# Antibody Fv design against a yippee-like protein

The target is Protein yippee-like from Mesangiospermae.

Target sequence: MAEVVGPRIYSCYNCRNHVCLHDDIISKAFQGRHGRAFLFSHAMNIVVGPKEDRQLMTGLHTVADIYCGDCREVLGWKYERAYEETQKYKEGKFIFEKSKITKENW

Starting heavy (HC) and light (LC) chains, each numbered sequentially: VH: EVQLVQSGAEVKKPGASVKVSCKASGYTFTRGALYWVRQAPGQGLEWIGEIIPRPEKTNFNEKFKSRATLTVDTSTSTAYLELSSLRSEDTAVYYCARLGSPYYWGQGTLVTVSS VL: DIQMTQSPSSLSASVGDRVTITCKASQNIYTTLAWFQQKPGKAPKGLIYSATRLQSGVPSRFSGSGSGTDFTLTISSLQPEDFATYYCQQSGSTVITFGQGTKVEIK

Co-folded model of the target and the binder:
């Protein structure tokens, strides 16, 4: 019988606070300020910052930076609104930059 | 060996301002945030605000927002709290602390406001 | 703002007793909760961060539990040096708030 392993957790790179789960990845095909970024359906232990409009390669979006709830490091952003119909799947979803998260024990 | 060392005690008159320093060592100052807390005699802890050194950003308790200024000097790894328009009820010990995991606190700075 | 309510406000206990202090958040803060100990005339000292993680150098008789809105600090066997006031703190929003404190007195 295979050993049962708990969820695959990503933690904040600075303070190791648990912020998202590997199983919540929607897409690995994103770019952030510091390289690759992953789109997640859910986030935990984060603080959402002020909303701002940004013109991205995929059109106008309203986004908010997300901060680690324990240490305030910027970890990525949340899509608050997407104005292009093809981009609306991002709404309510979270980008974590790969360089800002680390695997917790897996 | 994270240390936060604060400036010395202050005695001020009502209407004056005070500037408290907090020199940090033992960690990368630009990672994470520092916050300021005060404690009036016999009272609990009251959060004043925080400063994130990079990108430089502040968040405040609404009670203090109009009178408090938080700044950092990253070249000296020092954070500052300035509180203006002092009143007697501002008499307290003022602490800086490193927000994060784990937490580290400065030794406190007594500010006494008396007429 | 997120309100943090500690219970009880004070307690008296004997050396060796199990002490439980609770902290309730007015909104879900996941595990963005810390516990601090403060002795008279001293700065607060970190005990627990991320709700359950013991800070280095803190005795193992201290433990934290909970997530969401309901959190507990436990001292499994109270020692004379544990006379202090204990605070919880949430950092799950841009405005940080503390509980009102729990004073622990040794009988």
């Amino acid at each position: 019988m295979a050993e049962v392993v708990g969820p695959r957790i990503y933690s904040c790179y600075n303070c190791r606070n648990h912020v998202c789960l590997h199983d919540d990845i929607i897409s690995k095909a994103f770019q952030g300020r510091h390289g690759r970024a992953f789109l997640f359906s859910h986030a935990m232990n984060i603080v959402v910052g002020p909303k701002e409009d940004r013109q991205l390669m995929t059109g106008l979006h309203t986004v908010a930076d997300i901060y680690c709830g324990d240490c305030r490091e910027v970890l990525g952003w949340k899509y608050e609104r997407a104005y292009e119909e093809t981009q609306k799947y991002k709404e309510g979803k979270f980008i974590f930059e790969k360089s800002k998260i680390t695997k917790e024990n897996w | 060996e994270v240390q936060l060392v604060q400036s010395g005690a202050e005695v001020k008159k009502p209407g004056a301002s005070v500037k408290v320093s907090c020199k940090a060592s033992g960690y990368t100052f630009t990672r994470g945030a520092l916050y300021w807390v005060r404690q009036a005699p016999g009272q609990g802890l009251e959060w004043i605000g925080e400063i994130i050194p990079r990108p430089e950003k502040t968040n405040f308790n609404e009670k203090f927002k109009s009178r408090a200024t938080l700044t950092v000097d990253t070249s000296t790894s020092t954070a500052y709290l300035e509180l203006s328009s002092l009143r007697s009820e501002d008499t307290a010990v003022y602490y800086c602390a490193r927000l994060g995991s784990p937490y580290y606190w400065g030794q406190g700075t007594l500010v006494t406001v008396s007429s | 703002d997120i309100q943090m309510t500690q219970s009880p406000s004070s307690l008296s206990a004997s050396v060796g007793d199990r002490v439980t202090i609770t902290c309730k958040a007015s909104q879900n803060i996941y595990t963005t909760l810390a516990w601090f100990q403060q002795k008279p005339g001293k700065a607060p000292k970190g005990l627990i961060y991320s709700a359950t993680r013991l800070q280095s150098g803190v005795p193992s008789r201290f433990s934290g539990s909970g997530s969401g809105t309901d959190f507990t600090l436990t001292i499994s066997s109270l020692q004379p040096e544990d006379f202090a006031t204990y605070y919880c703190q949430q950092s799950g929003s841009t405005v940080i708030t503390f509980g009102q404190g729990t004073k622990v007195e040794i009988k």

The structures and binding effects described here, however plausible, are computed and have not been measured.

## The loops around target Arg72 and Asp70

The first mutant is HC Leu99→Tyr + LC Thr31→Asn + LC Arg53→Lys + LC Gly92→Glu. In the parent, here the starting design, Leu99 rests against target Arg72, Thr31 hydrogen-bonds to Asn45, and Gly92 grazes Val47. Arg53 hydrogen-bonds to Arg16 and His18 and forms a salt bridge with Glu104. Predicted binding is greatly reduced, and the set is dropped. No reliable binding geometry emerges, and no single replacement can be blamed.

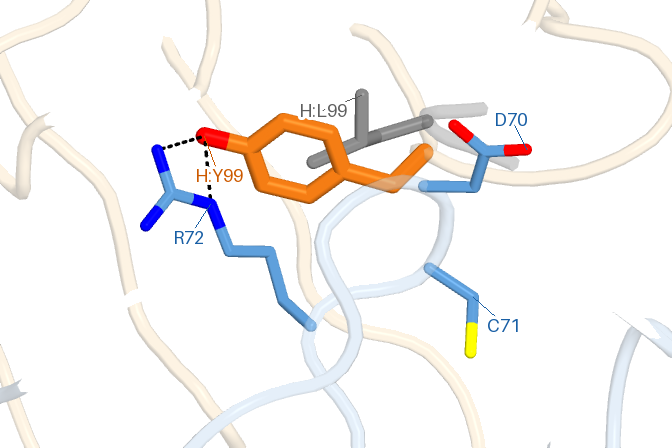
HC Leu99→Tyr near Asp70, Cys71 and Arg72, with the old side chain gray, the new one orange and target residues blue. Dashes in these pictures mark polar contacts in a single prediction; the text follows the consensus of the predictions, so the two can differ.

HC Ala33→Thr alters a CDR-H1 residue that lies against target Arg72 and shares a backbone hydrogen bond with Cys71. It is predicted to destabilize the complex severely, so alanine stays. The mutant's placement is uncertain, but a branched side chain may not fit where the backbones come so close.

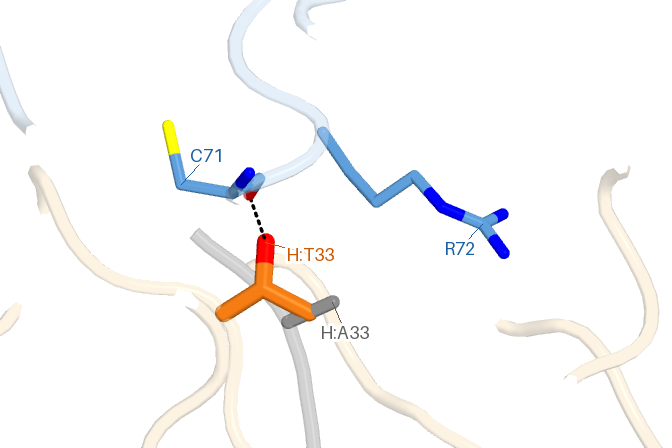
HC Ala33→Thr beside target Cys71 and Arg72.

LC Gly92→Tyr puts a ring in CDR-L3, where glycine only skims target Val47. Predicted affinity falls sharply, and glycine is kept. The model cannot place this mutant with confidence. Space may be short, or the loop may need a backbone shape that glycine allows.

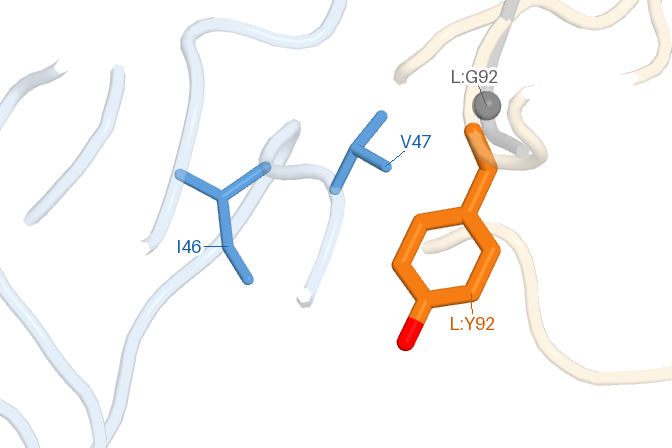
LC Gly92→Tyr near target Ile46 and Val47.

In CDR-L2, LC Ser50→Glu replaces a hydrogen-bond partner of target Asp70. Predicted binding is much reduced, and the parent stands. No dependable complex is obtained, but the likely problem is a longer, negative side chain facing another carboxylate.

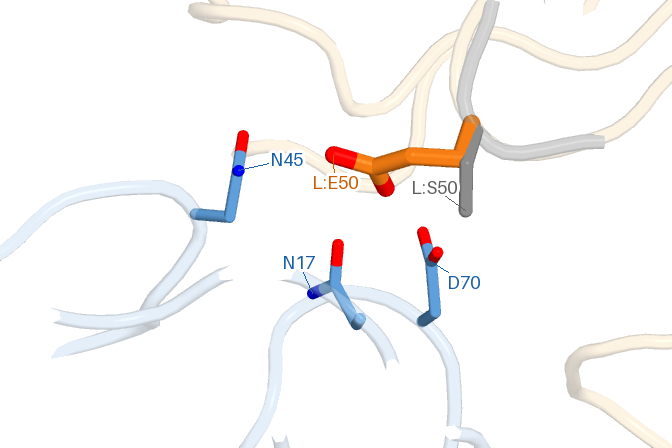
LC Ser50→Glu laid onto the parent's pose, with target Asn17, Asn45 and Asp70.

## Around target Val74, Tyr67 and Gly69

HC Pro55→Glu changes a CDR-H2 residue that leans on target Val74. The replacement is predicted to stabilize the complex and enters the parent. Glu55 hardly reaches Val74, so the contacts do not explain the gain.

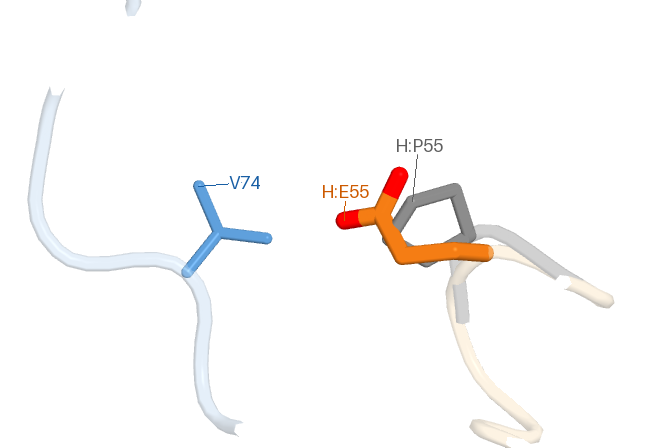
HC Pro55→Glu next to target Val74.

Next comes HC Lys57→Arg + HC Asn59→Phe + HC Gly100→His + LC Thr94→Leu. Lys57 lies against target Tyr67, Asn59 has no lasting contact, Gly100 shares a backbone hydrogen bond with Asp70, and Thr94 meets Val47. Predicted affinity rises, and all four are carried forward. Arg57 adds a hydrogen bond to Tyr67, which Phe59 brushes. His100 gives up the Asp70 bond and settles against Cys71, while Leu94 keeps Val47. Larger side chains may cover this fairly hydrophobic surface better, though the gain belongs to the set as a whole.

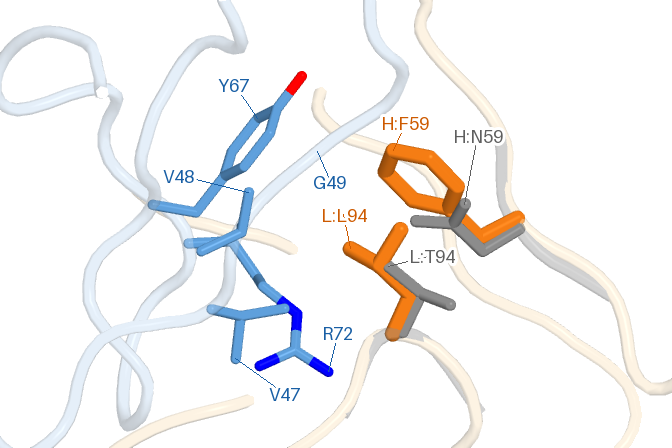
LC Thr94→Leu + HC Asn59→Phe with target Val47, Val48, Gly49, Tyr67 and Arg72.

LC Thr32→Ser removes a methyl group from a CDR-L1 residue seated against target Asn45 and Gly69. Predicted binding is reduced, so threonine remains. Serine makes only glancing contact with those residues and Asp70, suggesting that the methyl fills useful space.

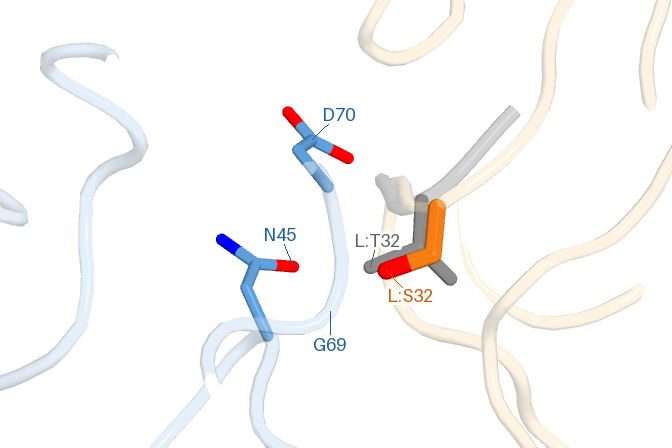
LC Thr32→Ser beside target Asn45, Gly69 and Asp70.

HC Ile52→Met exchanges a branched side chain, in contact with target Tyr67 and Arg72, for a flexible one. Predicted binding is improved, and Met52 joins the parent. Methionine lies against Glu73 instead. HC Phe59 and LC Leu94 now press on Tyr67, and HC Arg57 moves its hydrogen bond from Tyr67 to the Arg72 backbone. LC Ser91 loses its bond to Arg72. Removing the branch plausibly lets the neighbours close around Tyr67.

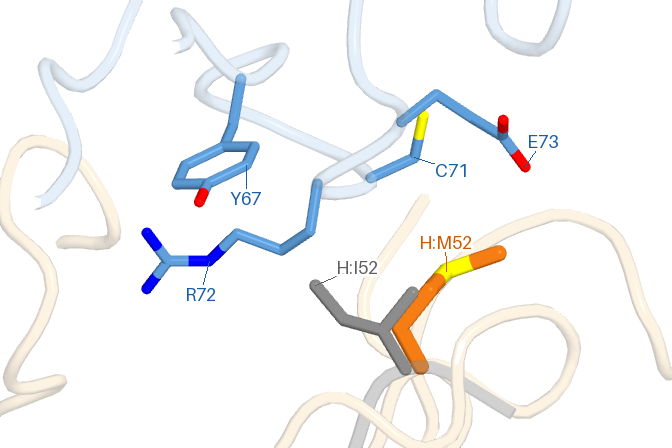
HC Ile52→Met among target Tyr67, Cys71, Arg72 and Glu73.

## The pocket for target Arg72

The next mutant is HC Glu50→Arg + HC Arg57→Lys + HC Leu99→Asn + HC Tyr103→Asp. Glu50 forms a salt bridge with target Arg72, Arg57 contacts Tyr67 and the Arg72 backbone, Leu99 flanks Arg72, and Tyr103 just reaches Asp70. The combination is predicted to destabilize the complex greatly and is discarded. Its binding geometry is unresolved. Placing arginine by Arg72 and aspartate by Asp70 could cause repulsion, but neither effect is isolated.

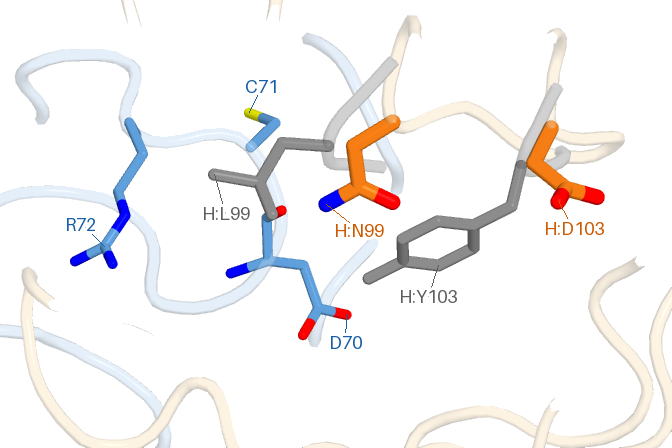
HC Leu99→Asn + HC Tyr103→Asp laid onto the parent's pose, with target Asp70, Cys71 and Arg72.

LC Ile96→Leu moves the branch point of a CDR-L3 side chain that supports target Arg72. Predicted affinity falls, and isoleucine is retained. Leucine scarcely meets Arg72, HC Leu99 loses it too, and HC His100 trades Cys15 for Asp70. The pocket seems to depend on shape as well as hydrophobicity.

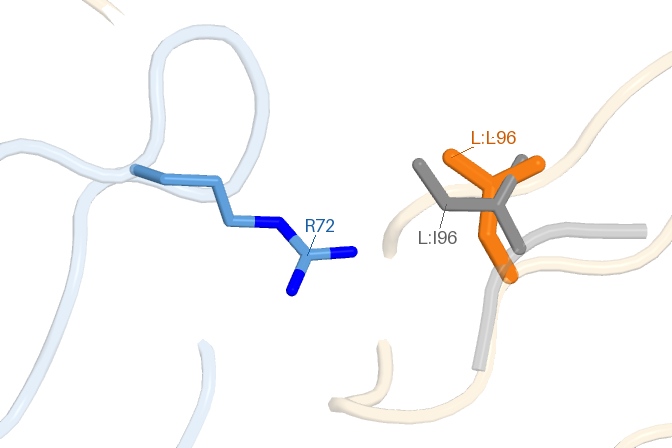
LC Ile96→Leu beside target Arg72.

LC Ser91→Thr adds a methyl to a residue that hydrogen-bonds to the target Gly69 backbone. Predicted binding is essentially unchanged, and the parent keeps serine. Threonine preserves that bond and adds one from its backbone to Arg72, with no net benefit. Either small hydroxyl residue appears to serve.

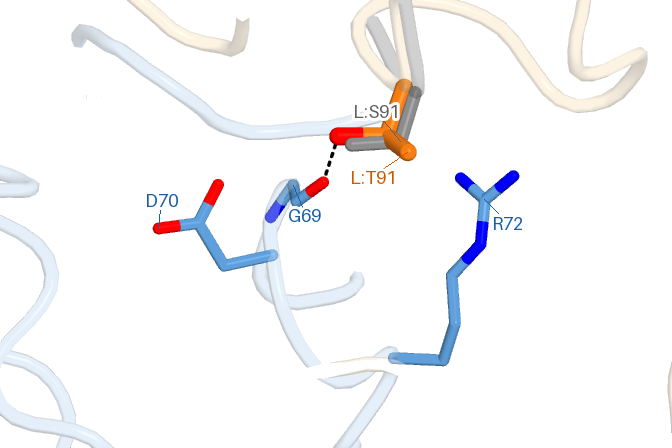
LC Ser91→Thr with target Gly69, Asp70 and Arg72.

## The heavy-chain rim near target Glu73

HC Gly32→Asp gives a side chain to a residue whose backbone hydrogen-bonds to target Glu73. Predicted affinity holds about level, and the replacement is not adopted. Aspartate bonds to Asn14 instead, while HC Arg31 loses Asn14 and HC Ala33 loses Cys71 and Arg72. The gain and losses may roughly cancel.

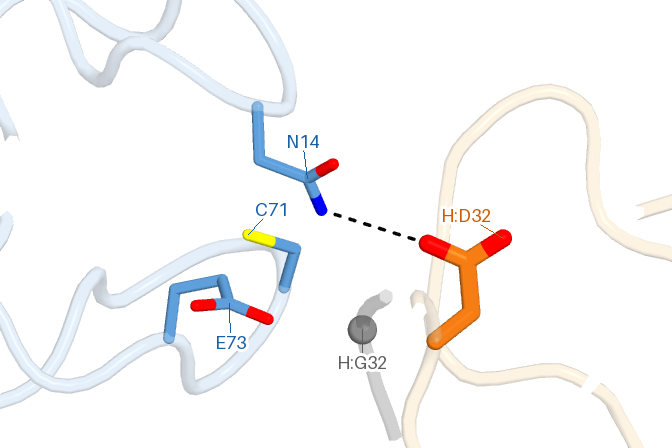
HC Gly32→Asp near target Asn14, Cys71 and Glu73.

HC Arg57→Ser shortens the side chain that lies along target Tyr67 and bonds to the Arg72 backbone. This is predicted to destabilize the complex, so arginine stays. Serine makes no persistent contact, and LC Leu94 also loses Tyr67. Reach probably matters here, both for direct contact and for supporting neighbours.

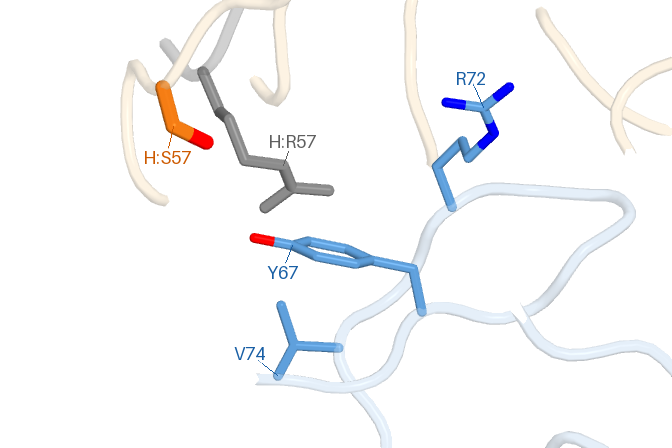
HC Arg57→Ser with target Tyr67, Arg72 and Val74.

HC Thr30→Tyr enlarges a residue in marginal contact with target Glu73. Predicted binding is about the same, leaving the parent as it is. Tyrosine gets no better hold on Glu73, probably because this position is peripheral.

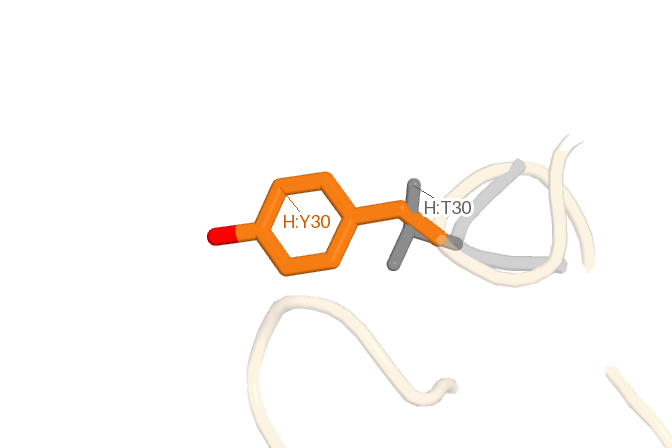
HC Thr30→Tyr, with no target residue close enough to be drawn.

## Across the interface to target Asn45

Both chains change in HC Gly32→His + LC Arg53→Lys + LC Ser93→Tyr + LC Ile96→Val. The Gly32 and Ser93 backbones hydrogen-bond to target Glu73 and Arg72, respectively. Arg53 bonds to the Arg16 backbone, and Ile96 supports Arg72. Predicted affinity falls steeply, and none is kept. The antibody shifts on the target: His32 has no stable partner, Lys53 grazes Asn45, Tyr93 meets Val48, and Val96 nearly loses Arg72. HC Ala33 lets go of Cys71, and LC Tyr30 of Met44 and Asn45. New contacts from HC Arg54 to Asn14 and HC His100 to Asp70 apparently cannot offset such widespread losses.

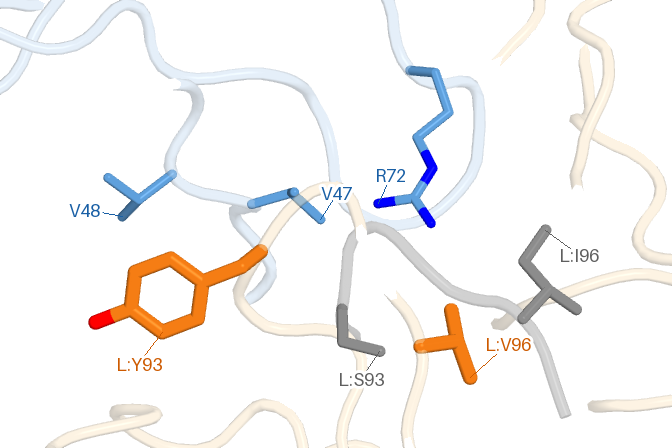
LC Ser93→Tyr + LC Ile96→Val with target Val47, Val48 and Arg72.

LC Thr31→His replaces a residue that hydrogen-bonds to target Asn45 through both backbone and side chain. Predicted binding is reduced, and threonine stays. Histidine keeps only the backbone bond, and LC Tyr30 loses Met44. The compact hydroxyl seems better placed for Asn45 than a ring.

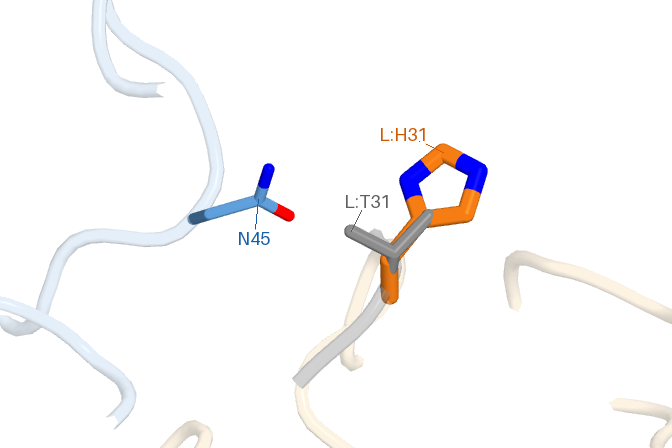
LC Thr31→His beside target Asn45.

## The overall interface

The best design carries HC Ile52→Met + HC Pro55→Glu + HC Lys57→Arg + HC Asn59→Phe + HC Gly100→His + LC Thr94→Leu. Its predicted binding is greatly improved over the start, and its interface is modelled with confidence.

Final sequences: VH: EVQLVQSGAEVKKPGASVKVSCKASGYTFTRGALYWVRQAPGQGLEWIGEIMPREERTFFNEKFKSRATLTVDTSTSTAYLELSSLRSEDTAVYYCARLHSPYYWGQGTLVTVSS VL: DIQMTQSPSSLSASVGDRVTITCKASQNIYTTLAWFQQKPGKAPKGLIYSATRLQSGVPSRFSGSGSGTDFTLTISSLQPEDFATYYCQQSGSLVITFGQGTKVEIK

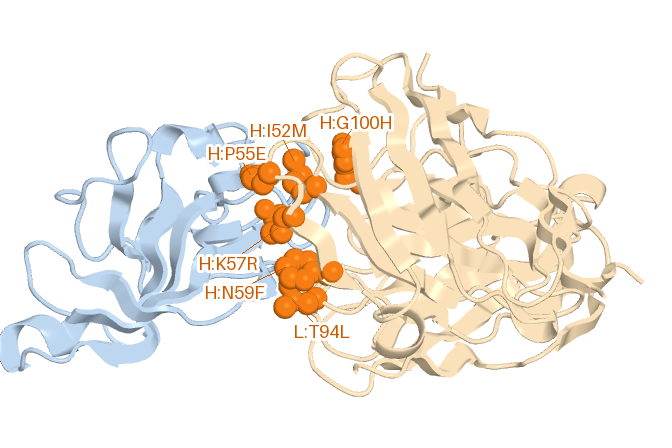
The whole final complex, with the target pale blue, the binder pale orange and side chains that differ from the start as orange spheres.

The predictions favor enclosing target Arg72 with an acidic partner at HC Glu50 and close-fitting nonpolar side chains at HC Ala33, HC Leu99 and LC Ile96. Around target Tyr67 and Val47, they favor a long HC Arg57, with HC Phe59 and LC Leu94 providing hydrophobic cover. Flexible HC Met52 lies against Glu73, which also forms a salt bridge with HC Arg54. HC His100 covers Cys15 and Cys71, while HC Glu55 helps for reasons that remain unclear.

Along target Asn45, Gly69 and Asp70, the models prefer small hydroxyl residues: threonine at LC 31 and 32, serine at LC 50, and either at LC 91. They argue against added bulk at HC 33 or LC 92, an acid facing Asp70, a short side chain at HC 57, and even a swap of LC Ile96 for leucine.